Biochemist: A phenylalanine perched on a loop just after two glycines is the landmark of this site on Immunity protein 26.

The target sequence is MRRKQKIEVVQAFEPSRKHIRAGDVFIYRMSNGLDYYGLVAKHKFDLGGFKNCLLLYFFDATAQDVEINELSVRKHGLLFAPTLGGSECWREGYFSTLRRVELTGEMVYPNHYFKYPQGIADENINLVDKPDPSIPIGYAAYPVGLTLLDYIEDSLN

The starting minibinder is MARLKKASVRIVVTFTVPLPGSESSSERRTYTLVVDFDSESNDIDEIVEEAEEAVYEALEELGLKGPEILEIDPTIFFDLSEEEEEQ

How do they fit together?

Structural biologist: Every structure and verdict here comes from prediction, with no measured affinities behind it. That phenylalanine is target F50, surrounded by binder L4, N42, I44, I47 and F78. The binder's third strand pairs with the target backbone, with binder P74, I76 and F78 hydrogen-bonded to target V144, Y142 and A140, respectively.

Biochemist: With the starting design as the current lead, what does I44V do to binding?

Structural biologist: Predicted binding is essentially unchanged. In the binder's first helix, both isoleucine and valine rest against target F50 and Y142, so the extra methyl group seems dispensable here. The edit is not kept.

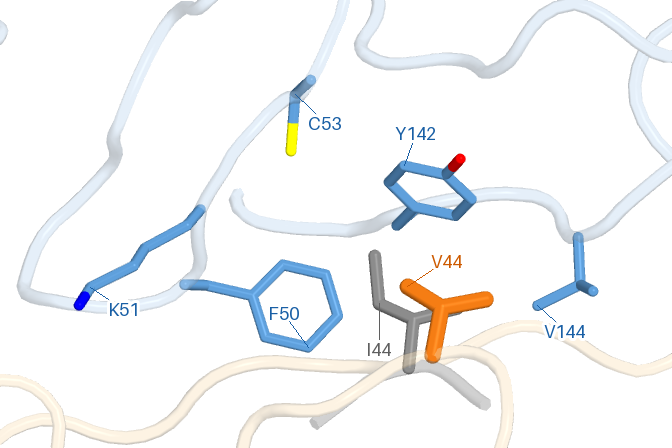
I44V near target F50 and Y142, with the old side chain gray, the new one orange and target residues blue. Each close-up shows one of several predicted models, with close polar atoms joined by dashes; the text follows the consensus of the predictions, so the two can differ.

Biochemist: Is L4Y+F78G better, worse or a tie?

Structural biologist: A predicted tie, so the lead stays. Binder loop residue L4 lies against target L47, G48, F50 and Y116, while tyrosine finds no lasting partner. On the third strand, glycine keeps the backbone bond to target A140 but gives up the ring's contacts, including F50, L84 and Y142. The binder shifts, losing further contact with F50, while its D73 meets target D150 and its T75 hydrogen-bonds to target Y151. Those gains don't clearly explain why so much loss is tolerated.

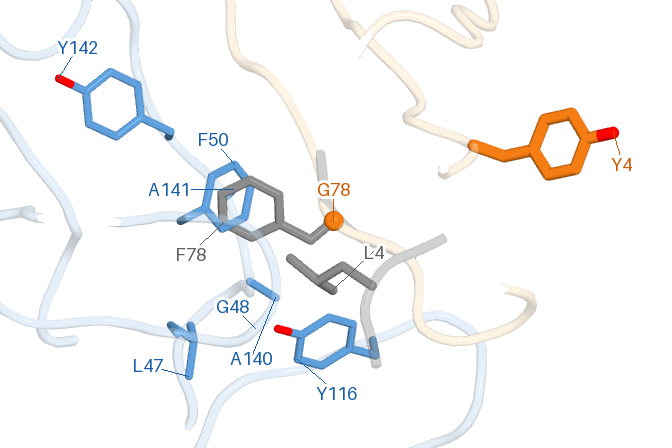
L4Y+F78G with target L47, F50, Y116, A140 and Y142.

Biochemist: Is R3M a stronger binder than the current lead?

Structural biologist: No, it is modelled as equivalent and is left out. The loop arginine only grazes target G48, and methionine only grazes G48 and G49. Binder I44 loses contact with target F50 at no apparent cost.

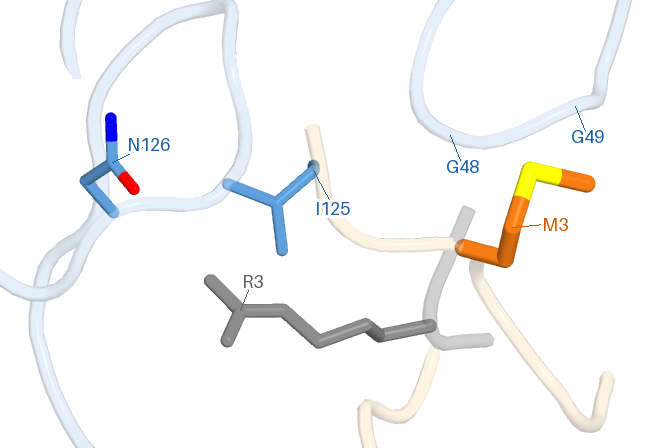
R3M with target G48, G49, I125 and N126.

Biochemist: Would I76M hurt how the binder sticks?

Structural biologist: Yes, it's predicted to hurt badly, so isoleucine stays. This strand position keeps its backbone bond to target Y142, but the side chain moves from target V144 to Y142. Binder I44 and I47 also let go of target F50, and binder L80 of target I125. Beta-branched isoleucine suits a strand and may seat it in a way flexible methionine cannot.

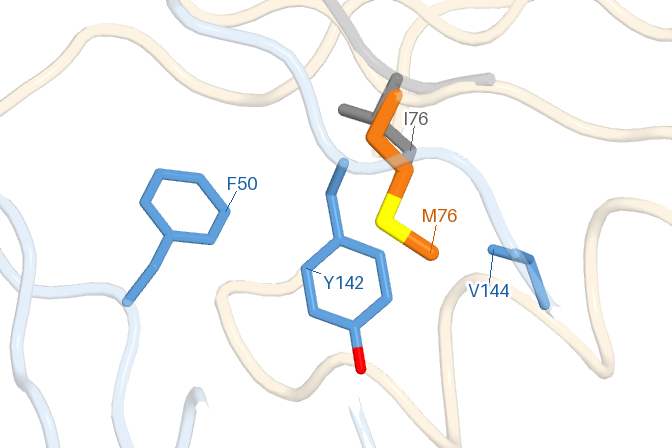
I76M with target F50, Y142 and V144.

Biochemist: Is D79E enhancing, neutral or detrimental for affinity?

Structural biologist: Neutral in the prediction, and not adopted. D79, on the third strand, hydrogen-bonds to target Q118, whereas the longer glutamate merely brushes P117 and Q118. That bond apparently contributes little.

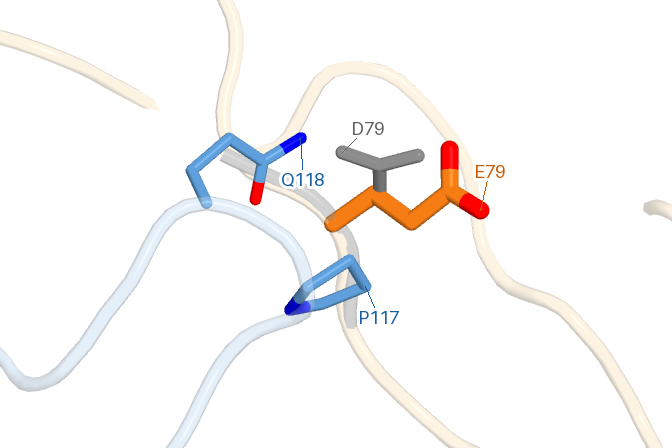
D79E with target P117 and Q118.

Biochemist: What consequence does R3K+I44V have?

Structural biologist: None of note for computed binding, so the lead stands. The loop residue stays positive and trades a faint contact with target G48 for one with I125. Valine in the helix again preserves the contacts with target F50 and Y142.

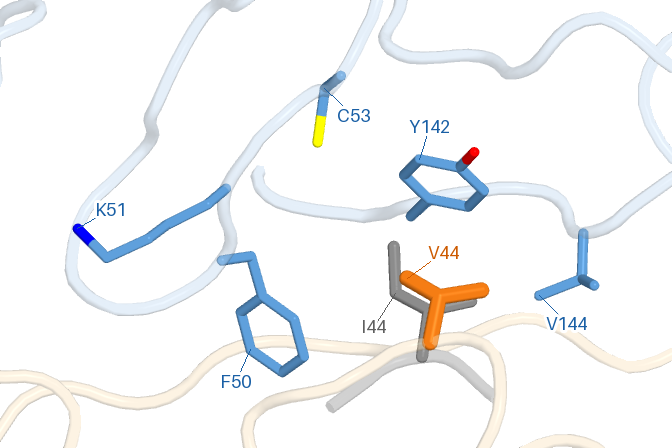
The I44V edit of R3K+I44V, with target F50, C53 and Y142.

Biochemist: How would you tag D73K: better, worse or tie?

Structural biologist: Better, by a large predicted margin. On the third strand, aspartate lies against target T147 with its negative charge close to target D150. Lysine keeps the T147 contact and forms a salt bridge with D150, so turning repulsion into attraction is the likely reason. Meanwhile, target I125 exchanges binder L80 for L4. D73K becomes the current lead.

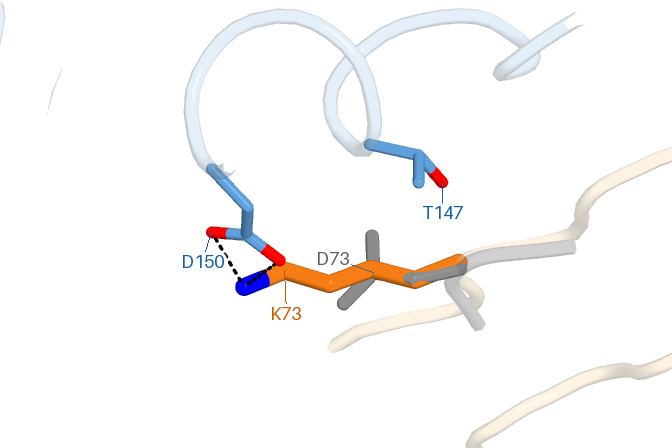
D73K with target T147 and D150.

Biochemist: Does adding I44W+T75Y make a stronger binder?

Structural biologist: No, it is predicted to be weaker, and both edits are dropped. Tryptophan keeps target F50 and Y142, spreads onto C53, L84, G85, G86 and V144, and hydrogen-bonds to E88 and the K51 backbone. On the strand, tyrosine settles against target T147 and Y151, which threonine hardly reaches. However, binder L4 and N42 lose target F50, and binder F78 loses target L84. The added bulk may disturb the existing fit, though neither edit can be blamed alone.

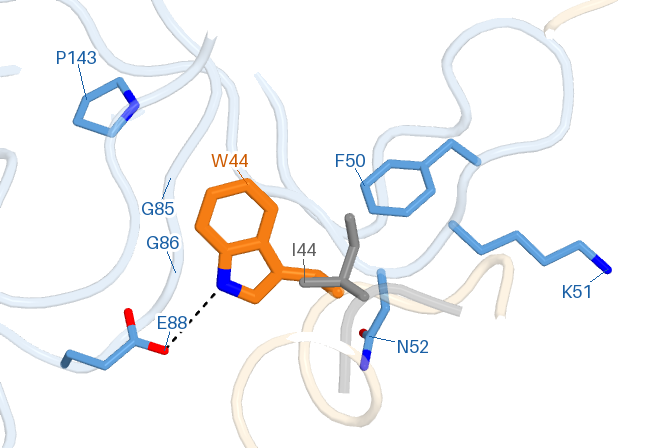
The I44W edit of I44W+T75Y, with target F50, K51, G85, G86 and E88.

Biochemist: Would A2R hurt binding?

Structural biologist: No real effect is expected. Alanine in this N-terminal loop already touches target I125. Arginine adds a hydrogen bond to that residue's backbone, and binder L80 regains contact with it, but this is not enough to replace the lead.

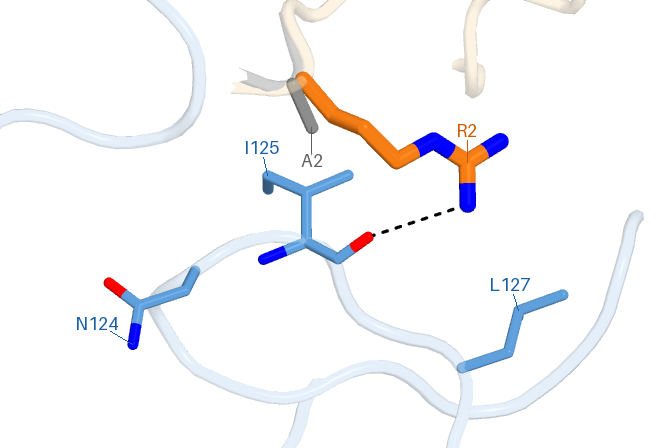
A2R with target N124, I125 and L127.

Biochemist: How would you classify L4Y by itself?

Structural biologist: Neutral for predicted affinity, so leucine stays. In this lead, L4 nestles among target L47, G48, F50, Y116 and I125, with a backbone bond to G48. Tyrosine holds none of these steadily. Contacts rearrange elsewhere, with binder I76 gaining side-chain contact with target Y142, but the simplest inference is that L4 matters less than its contacts suggest.

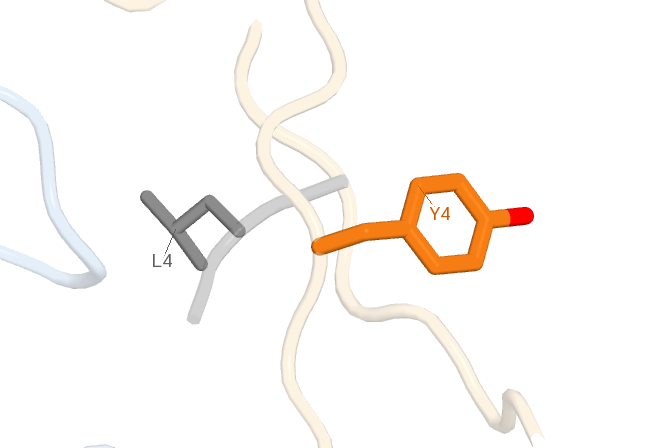
L4Y, with the old binder laid onto the new pose and no target residue near enough to draw.

Biochemist: What happens to binding with L4M+L80A?

Structural biologist: It becomes weaker in the model, and neither edit is kept. Methionine loses the steady contacts of L4. In the loop after the third strand, alanine keeps target Y116 and Q118 and adds a backbone hydrogen bond to Q118, but no longer reaches L127. It is tempting to blame the shorter side chain, yet the tied L4Y variant also loses the L127 contact, so the cause is unresolved.

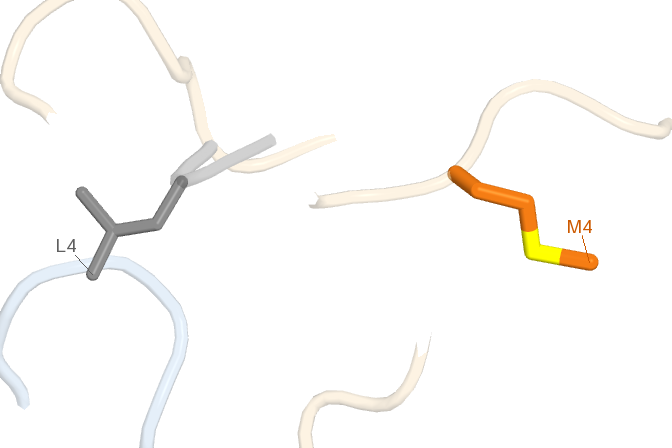
The L4M edit of L4M+L80A, with the old binder laid onto the new pose and no target residue within drawing range.

Biochemist: Better, worse or tie for F78W?

Structural biologist: Worse, by prediction, so phenylalanine remains. Its ring fits among target F50, L84, A140, A141 and Y142. Tryptophan retains only the F50 contact and the backbone bond to A140, while binder L4 loses target L47 and its bond to G48. The larger ring probably fits this hydrophobic patch poorly and displaces its neighbours.

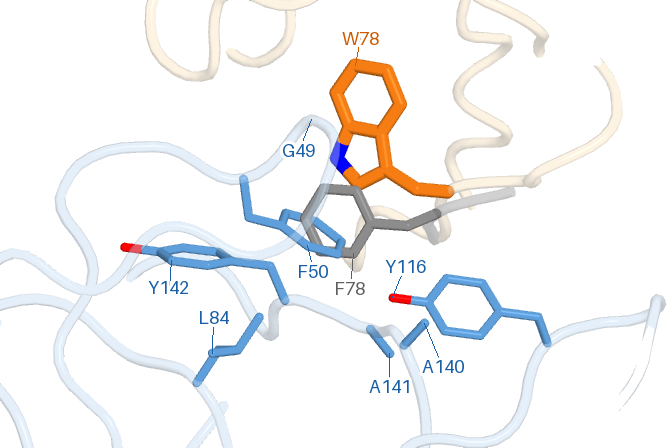
F78W with target F50, L84, A140, A141 and Y142.

Biochemist: Does N42H bind more strongly than the current lead?

Structural biologist: No, it is computed to be equivalent and is set aside. In the loop before the first helix, asparagine hydrogen-bonds to the backbone of target G49 and touches F50. Histidine leans on both without that bond, which therefore seems optional.

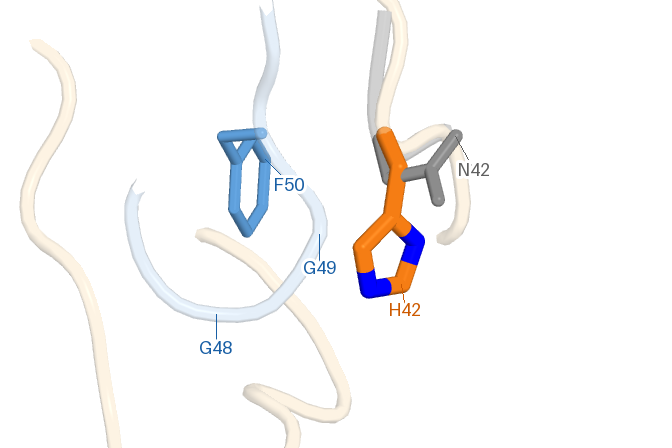
N42H with target G48, G49 and F50.

Biochemist: Would L4I+N42R hurt the binder's grip?

Structural biologist: No, the prediction shows little effect, and the lead holds. Isoleucine keeps target L47, G48, F50 and Y116, but loses I125 and the backbone bond to G48. Arginine, like histidine, lies along target G49 and F50 without asparagine's hydrogen bond. Both loop positions look tolerant.

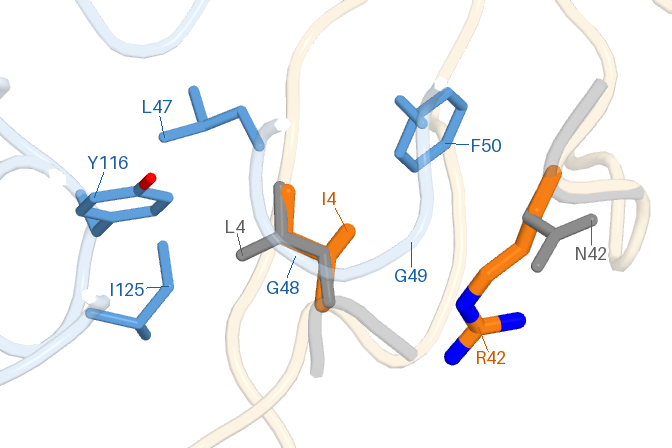
L4I+N42R with target L47, G48, G49, F50 and Y116.

Biochemist: Is I76L+F78I enhancing, neutral or detrimental?

Structural biologist: Strongly detrimental to predicted affinity, so both are discarded. The two strand positions keep their backbone bonds. Leucine touches target F50 and Y142 as well as V144. Isoleucine at 78 keeps target F50 and A140 but trades L84, A141 and Y142 for L47 and Y116. Binder A2 and L4 lose contacts too. Shape seems to matter beyond hydrophobicity, although this variant cannot separate the two edits.

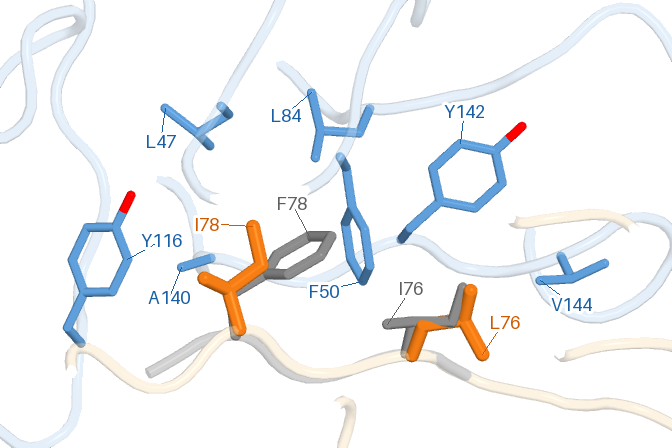
I76L+F78I with target F50, L84, Y116, Y142 and V144.

Biochemist: What does A2R+I44V do to binding?

Structural biologist: Predicted binding becomes stronger, and this is now the current lead. Arginine touches target I125, as alanine does. Valine keeps target Y142, leaves F50 for N52 and C53, and forms a backbone bond with K51. Binder N42 also leaves F50 and bonds to the K51 backbone, binder D43 hydrogen-bonds to target N52, and binder E71 meets target L146.

Closer pairing with the target loop may explain the gain, though the I44W+T75Y variant has K51 bonds too, so they are not sufficient. Neither edit earns sole credit: A2R ties alone, and I44V ties in designs lacking D73K.

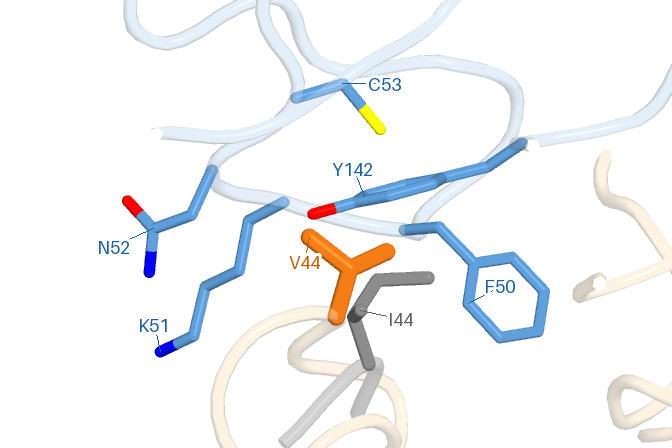
The I44V edit of A2R+I44V, with target F50, K51, N52, C53 and Y142.

Biochemist: Which tag does I72V get: better, worse or tie?

Structural biologist: A computed tie, so isoleucine stays. Either side chain at this strand position only skims target L146, leaving little for the edit to change.

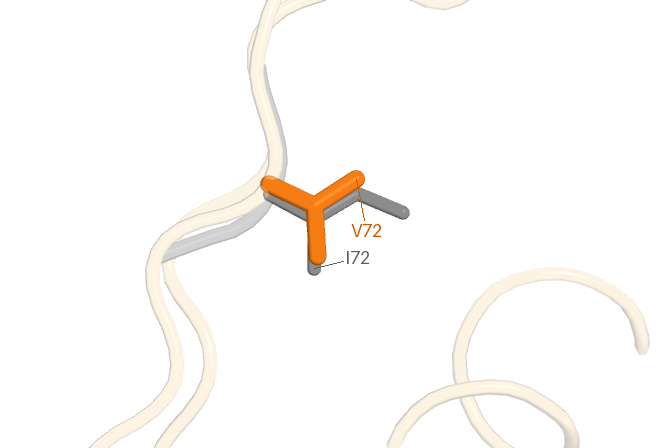
I72V, with no target residue close enough to draw.

Biochemist: Which design comes out best overall?

Structural biologist: A2R+I44V+D73K, which is predicted to bind far better than the start and has a confidently modelled interface.

Its sequence is MRRLKKASVRIVVTFTVPLPGSESSSERRTYTLVVDFDSESNDVDEIVEEAEEAVYEALEELGLKGPEILEIKPTIFFDLSEEEEEQ

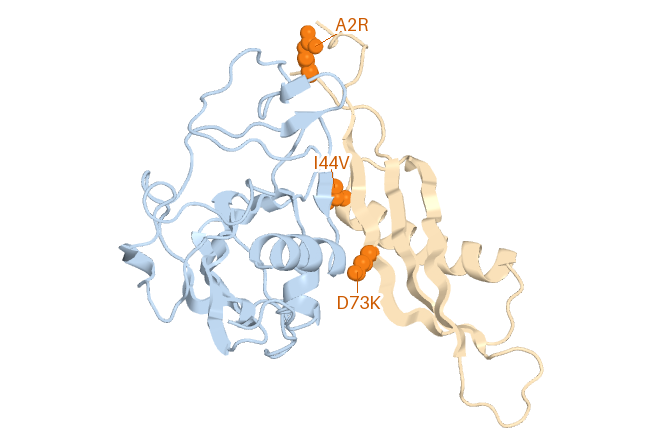
The whole final complex, with the target pale blue, the binder pale orange and the A2R+I44V+D73K side chains as orange spheres.

Biochemist: So what does this target want from a binder?

Structural biologist: The predictions favor a strand paired with the target backbone from A140 to V144, carrying lysine at binder position 73 opposite target D150. They favor isoleucine at 76 against target V144, and phenylalanine at 78 among target F50, L84 and Y142, although the L4Y+F78G tie cautions against calling that ring essential. A compact valine at 44 beside target K51 to C53 is favored in combination with arginine at 2 and lysine at 73.

Binder positions 3, 4, 42, 72 and 79 appear more forgiving. The predictions argue against aspartate facing target D150, methionine at 76 and tryptophan at 78, and against the pairs I76L+F78I, I44W+T75Y and L4M+L80A. On this surface they favor matched charge and closely fitting hydrophobic side chains over added bulk.